User: The target is a four-helix bundle copper-binding protein from Parapedobacter: MDERYHALLEKVWHCALMAEKCATSCLTSERIGELAPCIRLSFDCAETCMQLVRAVKRQSVLVPSLLRICDYICQLCAEECDKHEDDACQQCAAACLLCSEACRKLTDDNKIPKSTSLM

The starting design is a 70-residue minibinder: SEEEILEKFFELPEEMMKKIAENRKGIKEVFEKLKSGELNEEEAREELKELQKELVKAKNAHMEAMDALN

The two are predicted to dock like this:
Amino acid sequence: MDERYHALLEKVWHCALMAEKCATSCLTSERIGELAPCIRLSFDCAETCMQLVRAVKRQSVLVPSLLRICDYICQLCAEECDKHEDDACQQCAAACLLCSEACRKLTDDNKIPKSTSLM
Amino acid sequence: SEEEILEKFFELPEEMMKKIAENRKGIKEVFEKLKSGELNEEEAREELKELQKELVKAKNAHMEAMDALN
Repeated sequence: MDERYHALLEKVWHCALMAEKCATSCLTSERIGELAPCIRLSFDCAETCMQLVRAVKRQSVLVPSLLRICDYICQLCAEECDKHEDDACQQCAAACLLCSEACRKLTDDNKIPKSTSLM
Repeated sequence: SEEEILEKFFELPEEMMKKIAENRKGIKEVFEKLKSGELNEEEAREELKELQKELVKAKNAHMEAMDALN
């Protein structure tokens, strides 16, 4: 496997785990209403990351598109989670930023016609 | 061996994804029990905290496995 995909997978599944941990932690909070956007984005981020990992492992034609989607959701999740002081939120935001960066590096290297770009 | 290292590298994400799937199932079960009245809010919060502890354990085990691969 390409060394760049090795580095990508490390960032992506770490992000999935941190996002899942973040959402679960936020569900235990008395501030759950304030954290609702963070919970939703964290669950979406974890799910998208898992889909990307599975796609990479089977060398799916969807990998370039999933890289873009994962980059997008990780950016949204990081922005939302960064608003909150909670350690779980800050750790999730940091993991999402690293994952987004890894996805962008591979997206640039695997150039796809931009007709499918949503951002 | 390189083959063993590569095999573990591909299997570690699968183990973590399995833990995430188990966590999602556990959360769903907690909310179903809360809706049915089997659990009150405090009991549900305690079960959610236990689920989070399992994710922390999974994170720690993963970090140790990654150190062993390096």

How does it sit on the target?

Advisor: It has no reliably predicted position, so its contacts are uncertain. All structures and binding changes here are computed predictions, not laboratory observations. Each variant is compared with the baseline, the best design so far.

User: Evaluate isoleucine in place of both Arg24 and His62 of the binder: better, worse or equivalent?

Advisor: A worse binder, as predicted. The swaps lie on the first and second helices, respectively. Neither design docks convincingly, so contacts cannot explain the drop.

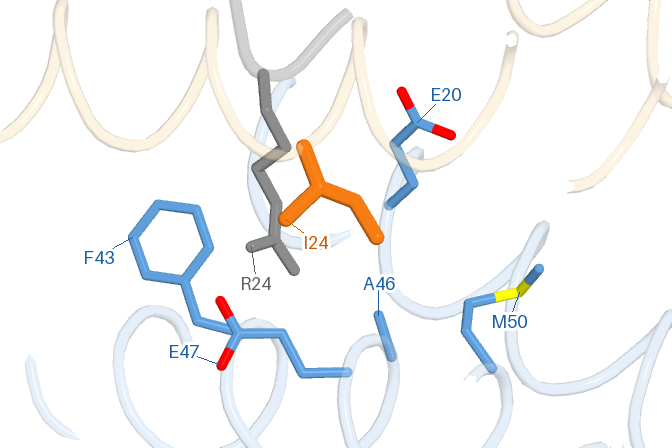
Isoleucine (orange) replaces binder Arg24 (gray), with target Glu20, Phe43 and Glu47 in blue. Only one of the repeated predictions is pictured each time, with dashes for its possible hydrogen bonds; only those that persist from model to model count as bonds in the text.

User: Does valine in place of binder Leu51 improve binding?

Advisor: No, predicted binding is about the same. The smaller side chain, on the second helix, makes no lasting target contact, and the baseline stays.

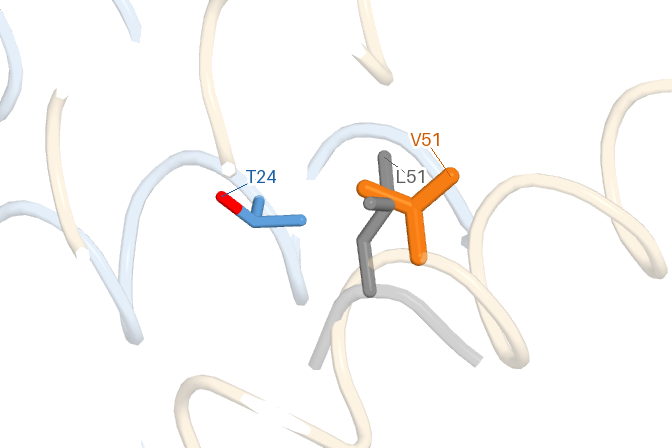
Valine replaces binder Leu51, shown with target Thr24.

User: What's the outcome of tyrosine in place of that leucine?

Advisor: A predicted reduction. With this larger aromatic residue the binder's placement remains uncertain, as does the cause.

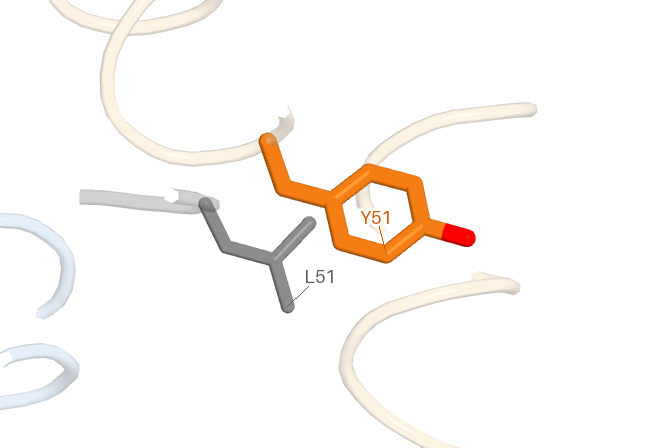
Tyrosine replaces binder Leu51, with the old binder overlaid on the new pose and no target residue close enough to draw.

User: Is binding lower or higher with glutamine in place of binder Leu48 and asparagine in place of Met66?

Advisor: Lower, in the prediction. Two hydrophobic residues on the second helix turn polar, but there are no dependable contacts to interpret, and neither swap can be singled out.

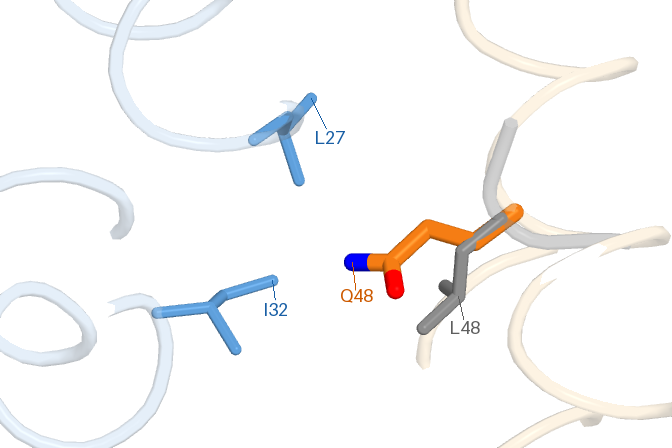
Glutamine replaces binder Leu48 in an overlay with target Leu27 and Ile32.

User: Suppose leucine goes in place of binder Arg24. What happens?

Advisor: Predicted binding decreases, again without a settled pose. Both hydrophobic replacements here appear in weaker variants, hinting that arginine's charge or hydrogen bonding is useful.

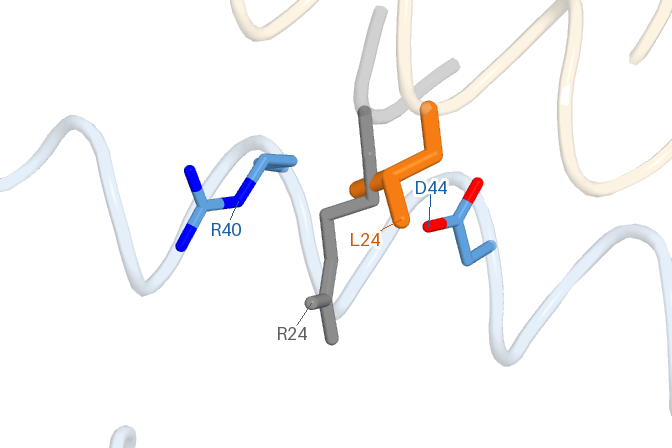
Leucine replaces binder Arg24 in an overlay with target Arg40 and Asp44.

User: How do you rate glutamate in place of binder Met17?

Advisor: Roughly equivalent in predicted binding. Adding this negative charge to the first helix leaves the docking unresolved, and the starting design remains the baseline.

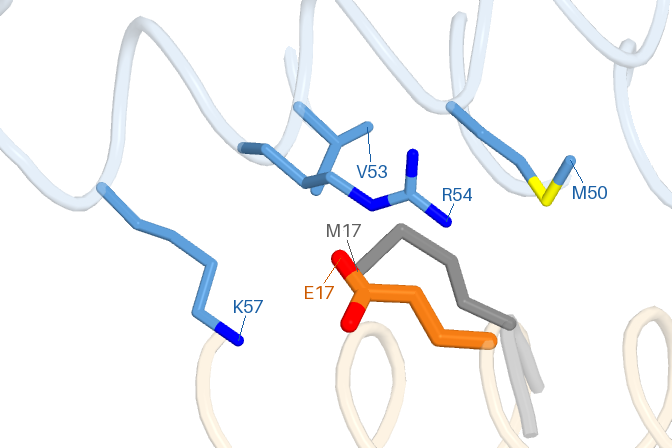
Glutamate replaces binder Met17, shown with target Met50, Val53, Arg54 and Lys57.

User: Is histidine in place of binder Gln52, with asparagine in place of His62, an improvement?

Advisor: Yes, a large predicted improvement. The binder now takes a defined position. On its second helix, His52 rests against target Lys21 and Ser25, while Asn62 hydrogen-bonds to target Trp13. A packing ring and a small amide may anchor the helix at two separate points, though their shares of the gain are unknown. Both swaps enter the baseline.

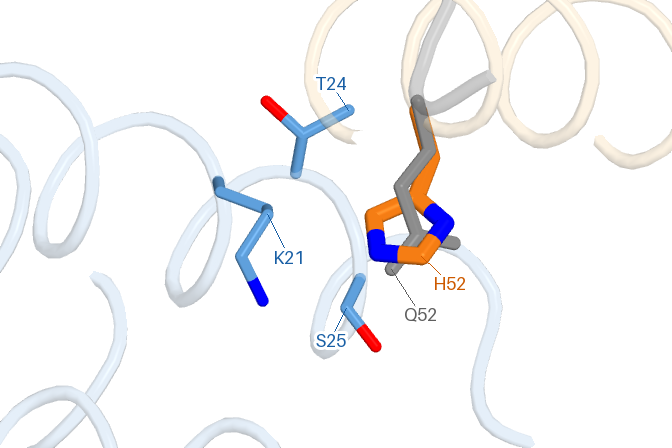
Histidine replaces binder Gln52, shown with target Lys21, Thr24 and Ser25.

User: What comes of methionine in place of binder Ile20 and lysine in place of Ile27?

Advisor: A large predicted reduction. On the first helix, methionine keeps Ile20's contacts with target Ala16, Leu17, Glu20 and Met50, and adds Trp13. Binder Ile27 lies against target Leu27 and Phe43, whereas lysine gives up Leu27, forming a salt bridge to target Glu20 and a hydrogen bond to Thr24.

Meanwhile, binder Asn23 loses its hydrogen bonds to those same two residues, and binder Arg24 loses one to the target's Phe43 backbone. Despite some new packing nearby, lysine may be displacing a better polar network, although methionine could contribute too.

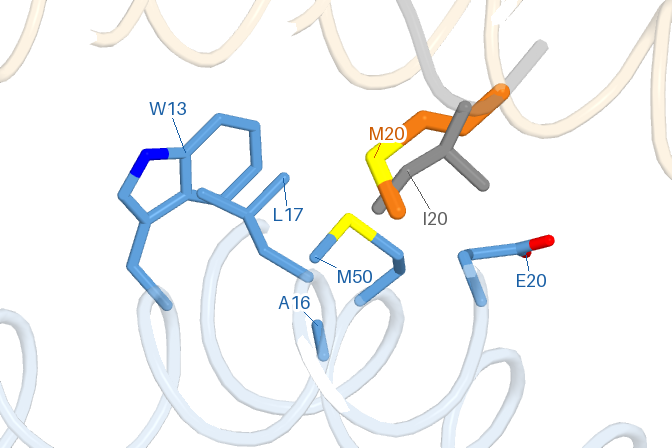
Methionine replaces binder Ile20, shown with target Trp13, Leu17, Glu20 and Met50.

User: Is binding lower or higher with leucine in place of binder Glu2?

Advisor: Lower, as modelled. Neither residue holds a target contact from the start of the first helix. Binder Phe31 loses touch with target Leu27, but that distant change has no clear link to the swap.

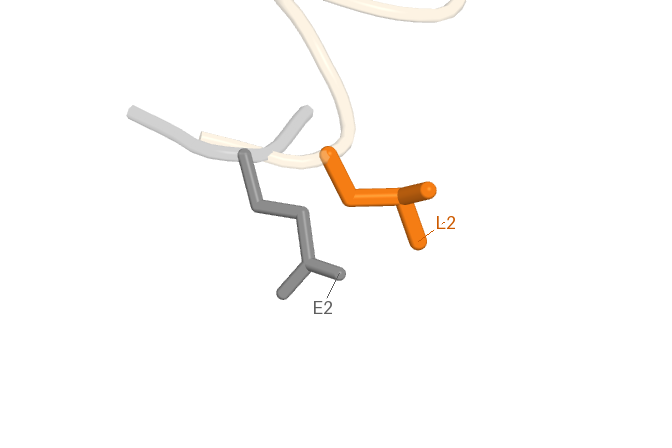
Leucine replaces binder Glu2, with no target residue near enough to draw.

User: What happens with threonine in place of binder Asn23?

Advisor: Predicted binding decreases sharply. Asn23 hydrogen-bonds from the first helix to target Glu20 and Thr24, and with threonine the defined pose disappears. Threonine is also polar, but its shorter, branched side chain probably cannot reproduce the amide's bonds.

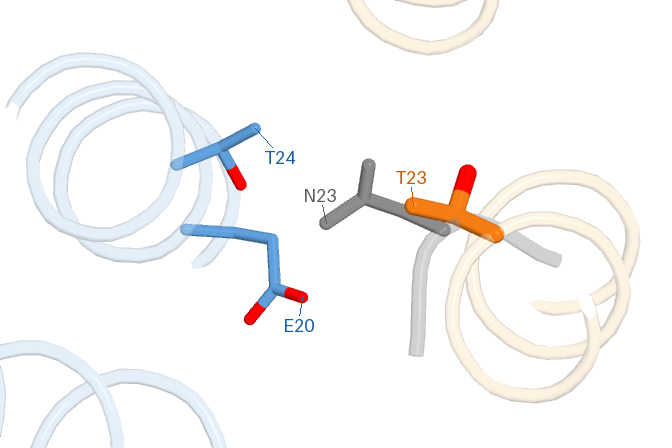
Threonine replaces binder Asn23, overlaid on the earlier pose with target Glu20 and Thr24.

User: Evaluate methionine in place of binder Arg24.

Advisor: A far worse binder, by prediction. In the baseline, arginine forms salt bridges with target Glu20 and Glu47, lies against Phe43 and hydrogen-bonds to its backbone. Methionine is long but has no charge or side-chain hydrogen-bond donor, which plausibly explains why the variant no longer docks reliably.

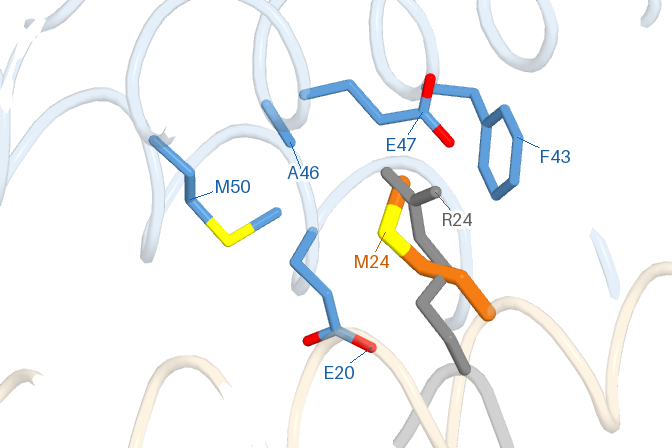
Methionine replaces binder Arg24, shown with target Glu20, Phe43 and Glu47.

User: Does serine in place of binder Leu51, with asparagine in place of Met66, improve binding?

Advisor: No, a large regression is predicted, and the placement becomes uncertain. Leu51 only grazes target Thr24, while Met66 rests on target Glu10. Smaller polar residues might weaken that packing or the binder's own helix, but the two effects cannot be separated.

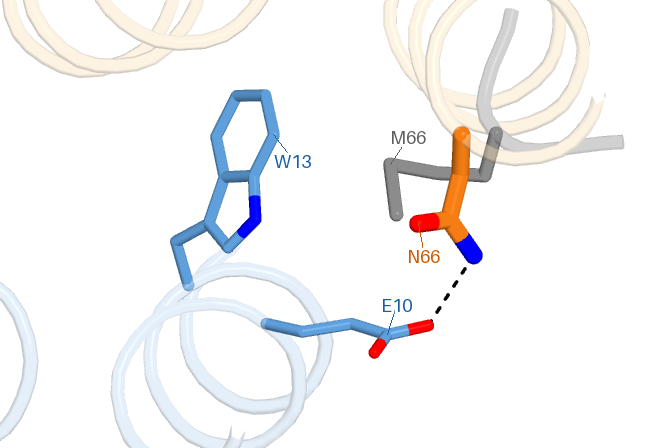
Asparagine replaces binder Met66, shown with target Glu10 and Trp13.

User: What's the outcome of tryptophan in place of binder Ile27 and histidine in place of Leu51?

Advisor: A steep predicted reduction. Isoleucine's fit against target Leu27 and Phe43, and leucine's light touch on Thr24, give way to an unresolved pose. Tryptophan may be too bulky for that patch, though histidine could also be responsible.

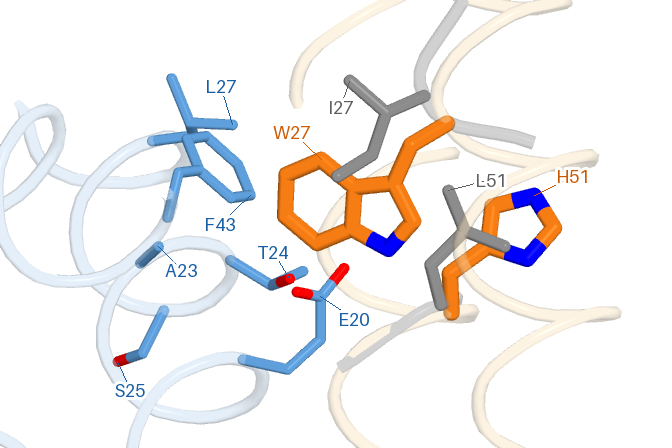
Tryptophan and histidine replace binder Ile27 and Leu51, overlaid on the earlier pose with target Thr24, Leu27 and Phe43.

User: Is binding lower or higher with arginine in place of binder Lys59?

Advisor: Much higher, in the prediction. On the second helix, lysine touches target Leu17, Met18 and Lys21. Arginine keeps Leu17 and Lys21, with its positive charge close to Lys21's, so local contacts do not explain the gain.

Elsewhere, binder Phe9 gains packing against target Met1 and Glu10, binder Glu14 switches its salt bridge from target Lys57 to Arg54, and binder Ile20 leaves target Ala16 and Leu17. The benefit may come from this wider resettling. Arg59 joins the baseline.

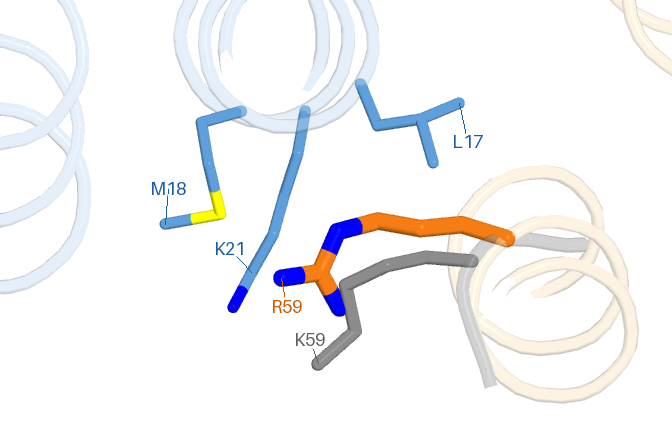
Arginine replaces binder Lys59 in an overlay with target Leu17, Met18 and Lys21.

User: Suppose leucine goes in place of binder Glu2 and isoleucine in place of Arg59. What happens?

Advisor: Predicted binding stays about level. Leu2 makes no lasting contact, and isoleucine still meets target Leu17 and Lys21, without the neighboring like charges. Binder Lys8 and Glu14 gain salt bridges to target Glu10 and Lys57, respectively, while binder Phe10 and Met16 lose some packing. Position 59 apparently need not be charged, though the swaps could offset each other. Neither is kept.

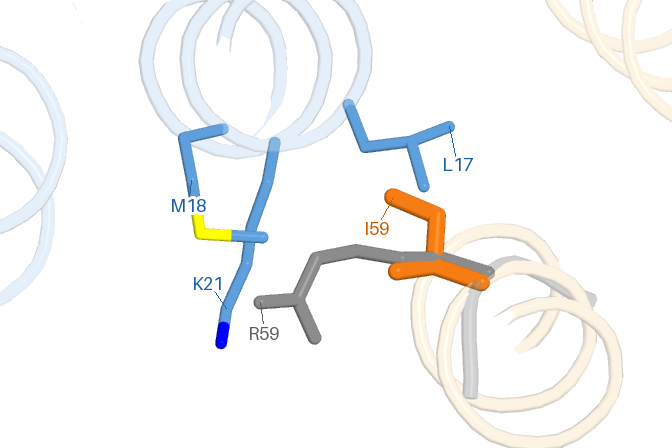
Isoleucine replaces binder Arg59, shown with target Leu17, Met18 and Lys21.

User: Evaluate isoleucine in place of binder Pro13 and tyrosine in place of Met17.

Advisor: About equivalent, as computed. On the first helix, isoleucine keeps proline's contact with target Trp13 and adds Val53. Tyrosine drops methionine's contacts with those two, retaining target Met50 and Arg54. Binder Glu2 gains target His6, while binder Phe9 loses target Met1, His6 and Glu10. Gains and losses may cancel, and the baseline stands.

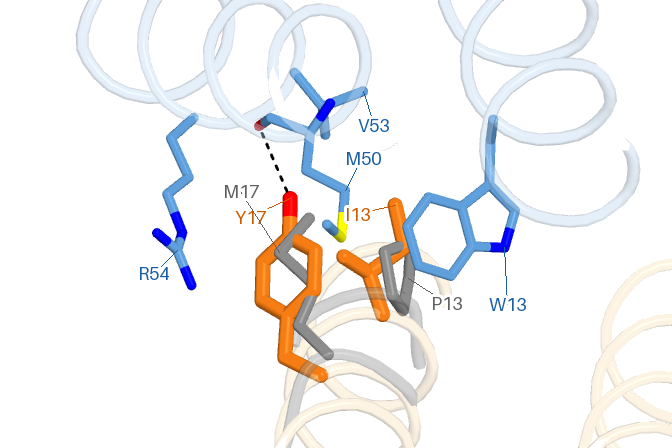
Isoleucine and tyrosine replace binder Pro13 and Met17, shown with target Trp13, Met50, Val53 and Arg54.

User: Which design is best overall?

Advisor: The one with histidine in place of Gln52, arginine in place of Lys59 and asparagine in place of His62. It has a confidently modelled interface and is predicted to bind far better than the start.

Its sequence is: SEEEILEKFFELPEEMMKKIAENRKGIKEVFEKLKSGELNEEEAREELKELHKELVKARNANMEAMDALN

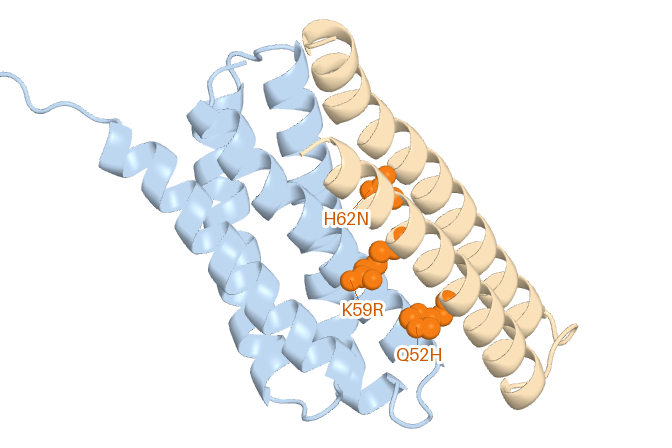
The final complex has the target in pale blue, the binder in pale orange and the changed side chains as orange spheres.

User: What does this target want from a binder?

Advisor: The predictions favor histidine at binder position 52 together with asparagine at 62. In the final model, the former hydrogen-bonds to target Thr24 and the Ser25 backbone, and the latter to target Trp13. At 59, over target Leu17 and Lys21, they favor arginine over lysine, although isoleucine may also serve.

On the first helix, they favor arginine at 24, bridging target Glu20 and Glu47, and asparagine at 23, though its hydrogen bonds appear in an earlier baseline and not in the final model. Hydrophobic packing surrounds these polar contacts: binder Met17 and Ile20 meet target Met50, binder Ile27, Phe31 and Leu48 meet target Leu27, and binder Pro13 and Met66 meet target Trp13. Binder positions 13 and 17 tolerate some change.

The predictions argue against hydrophobic residues at binder position 24, threonine at 23, tyrosine at 51 and leucine alone at 2. Charge or bulk at 27 and polar residues at 48, 51 or 66 also look unfavorable, though that evidence comes from paired swaps.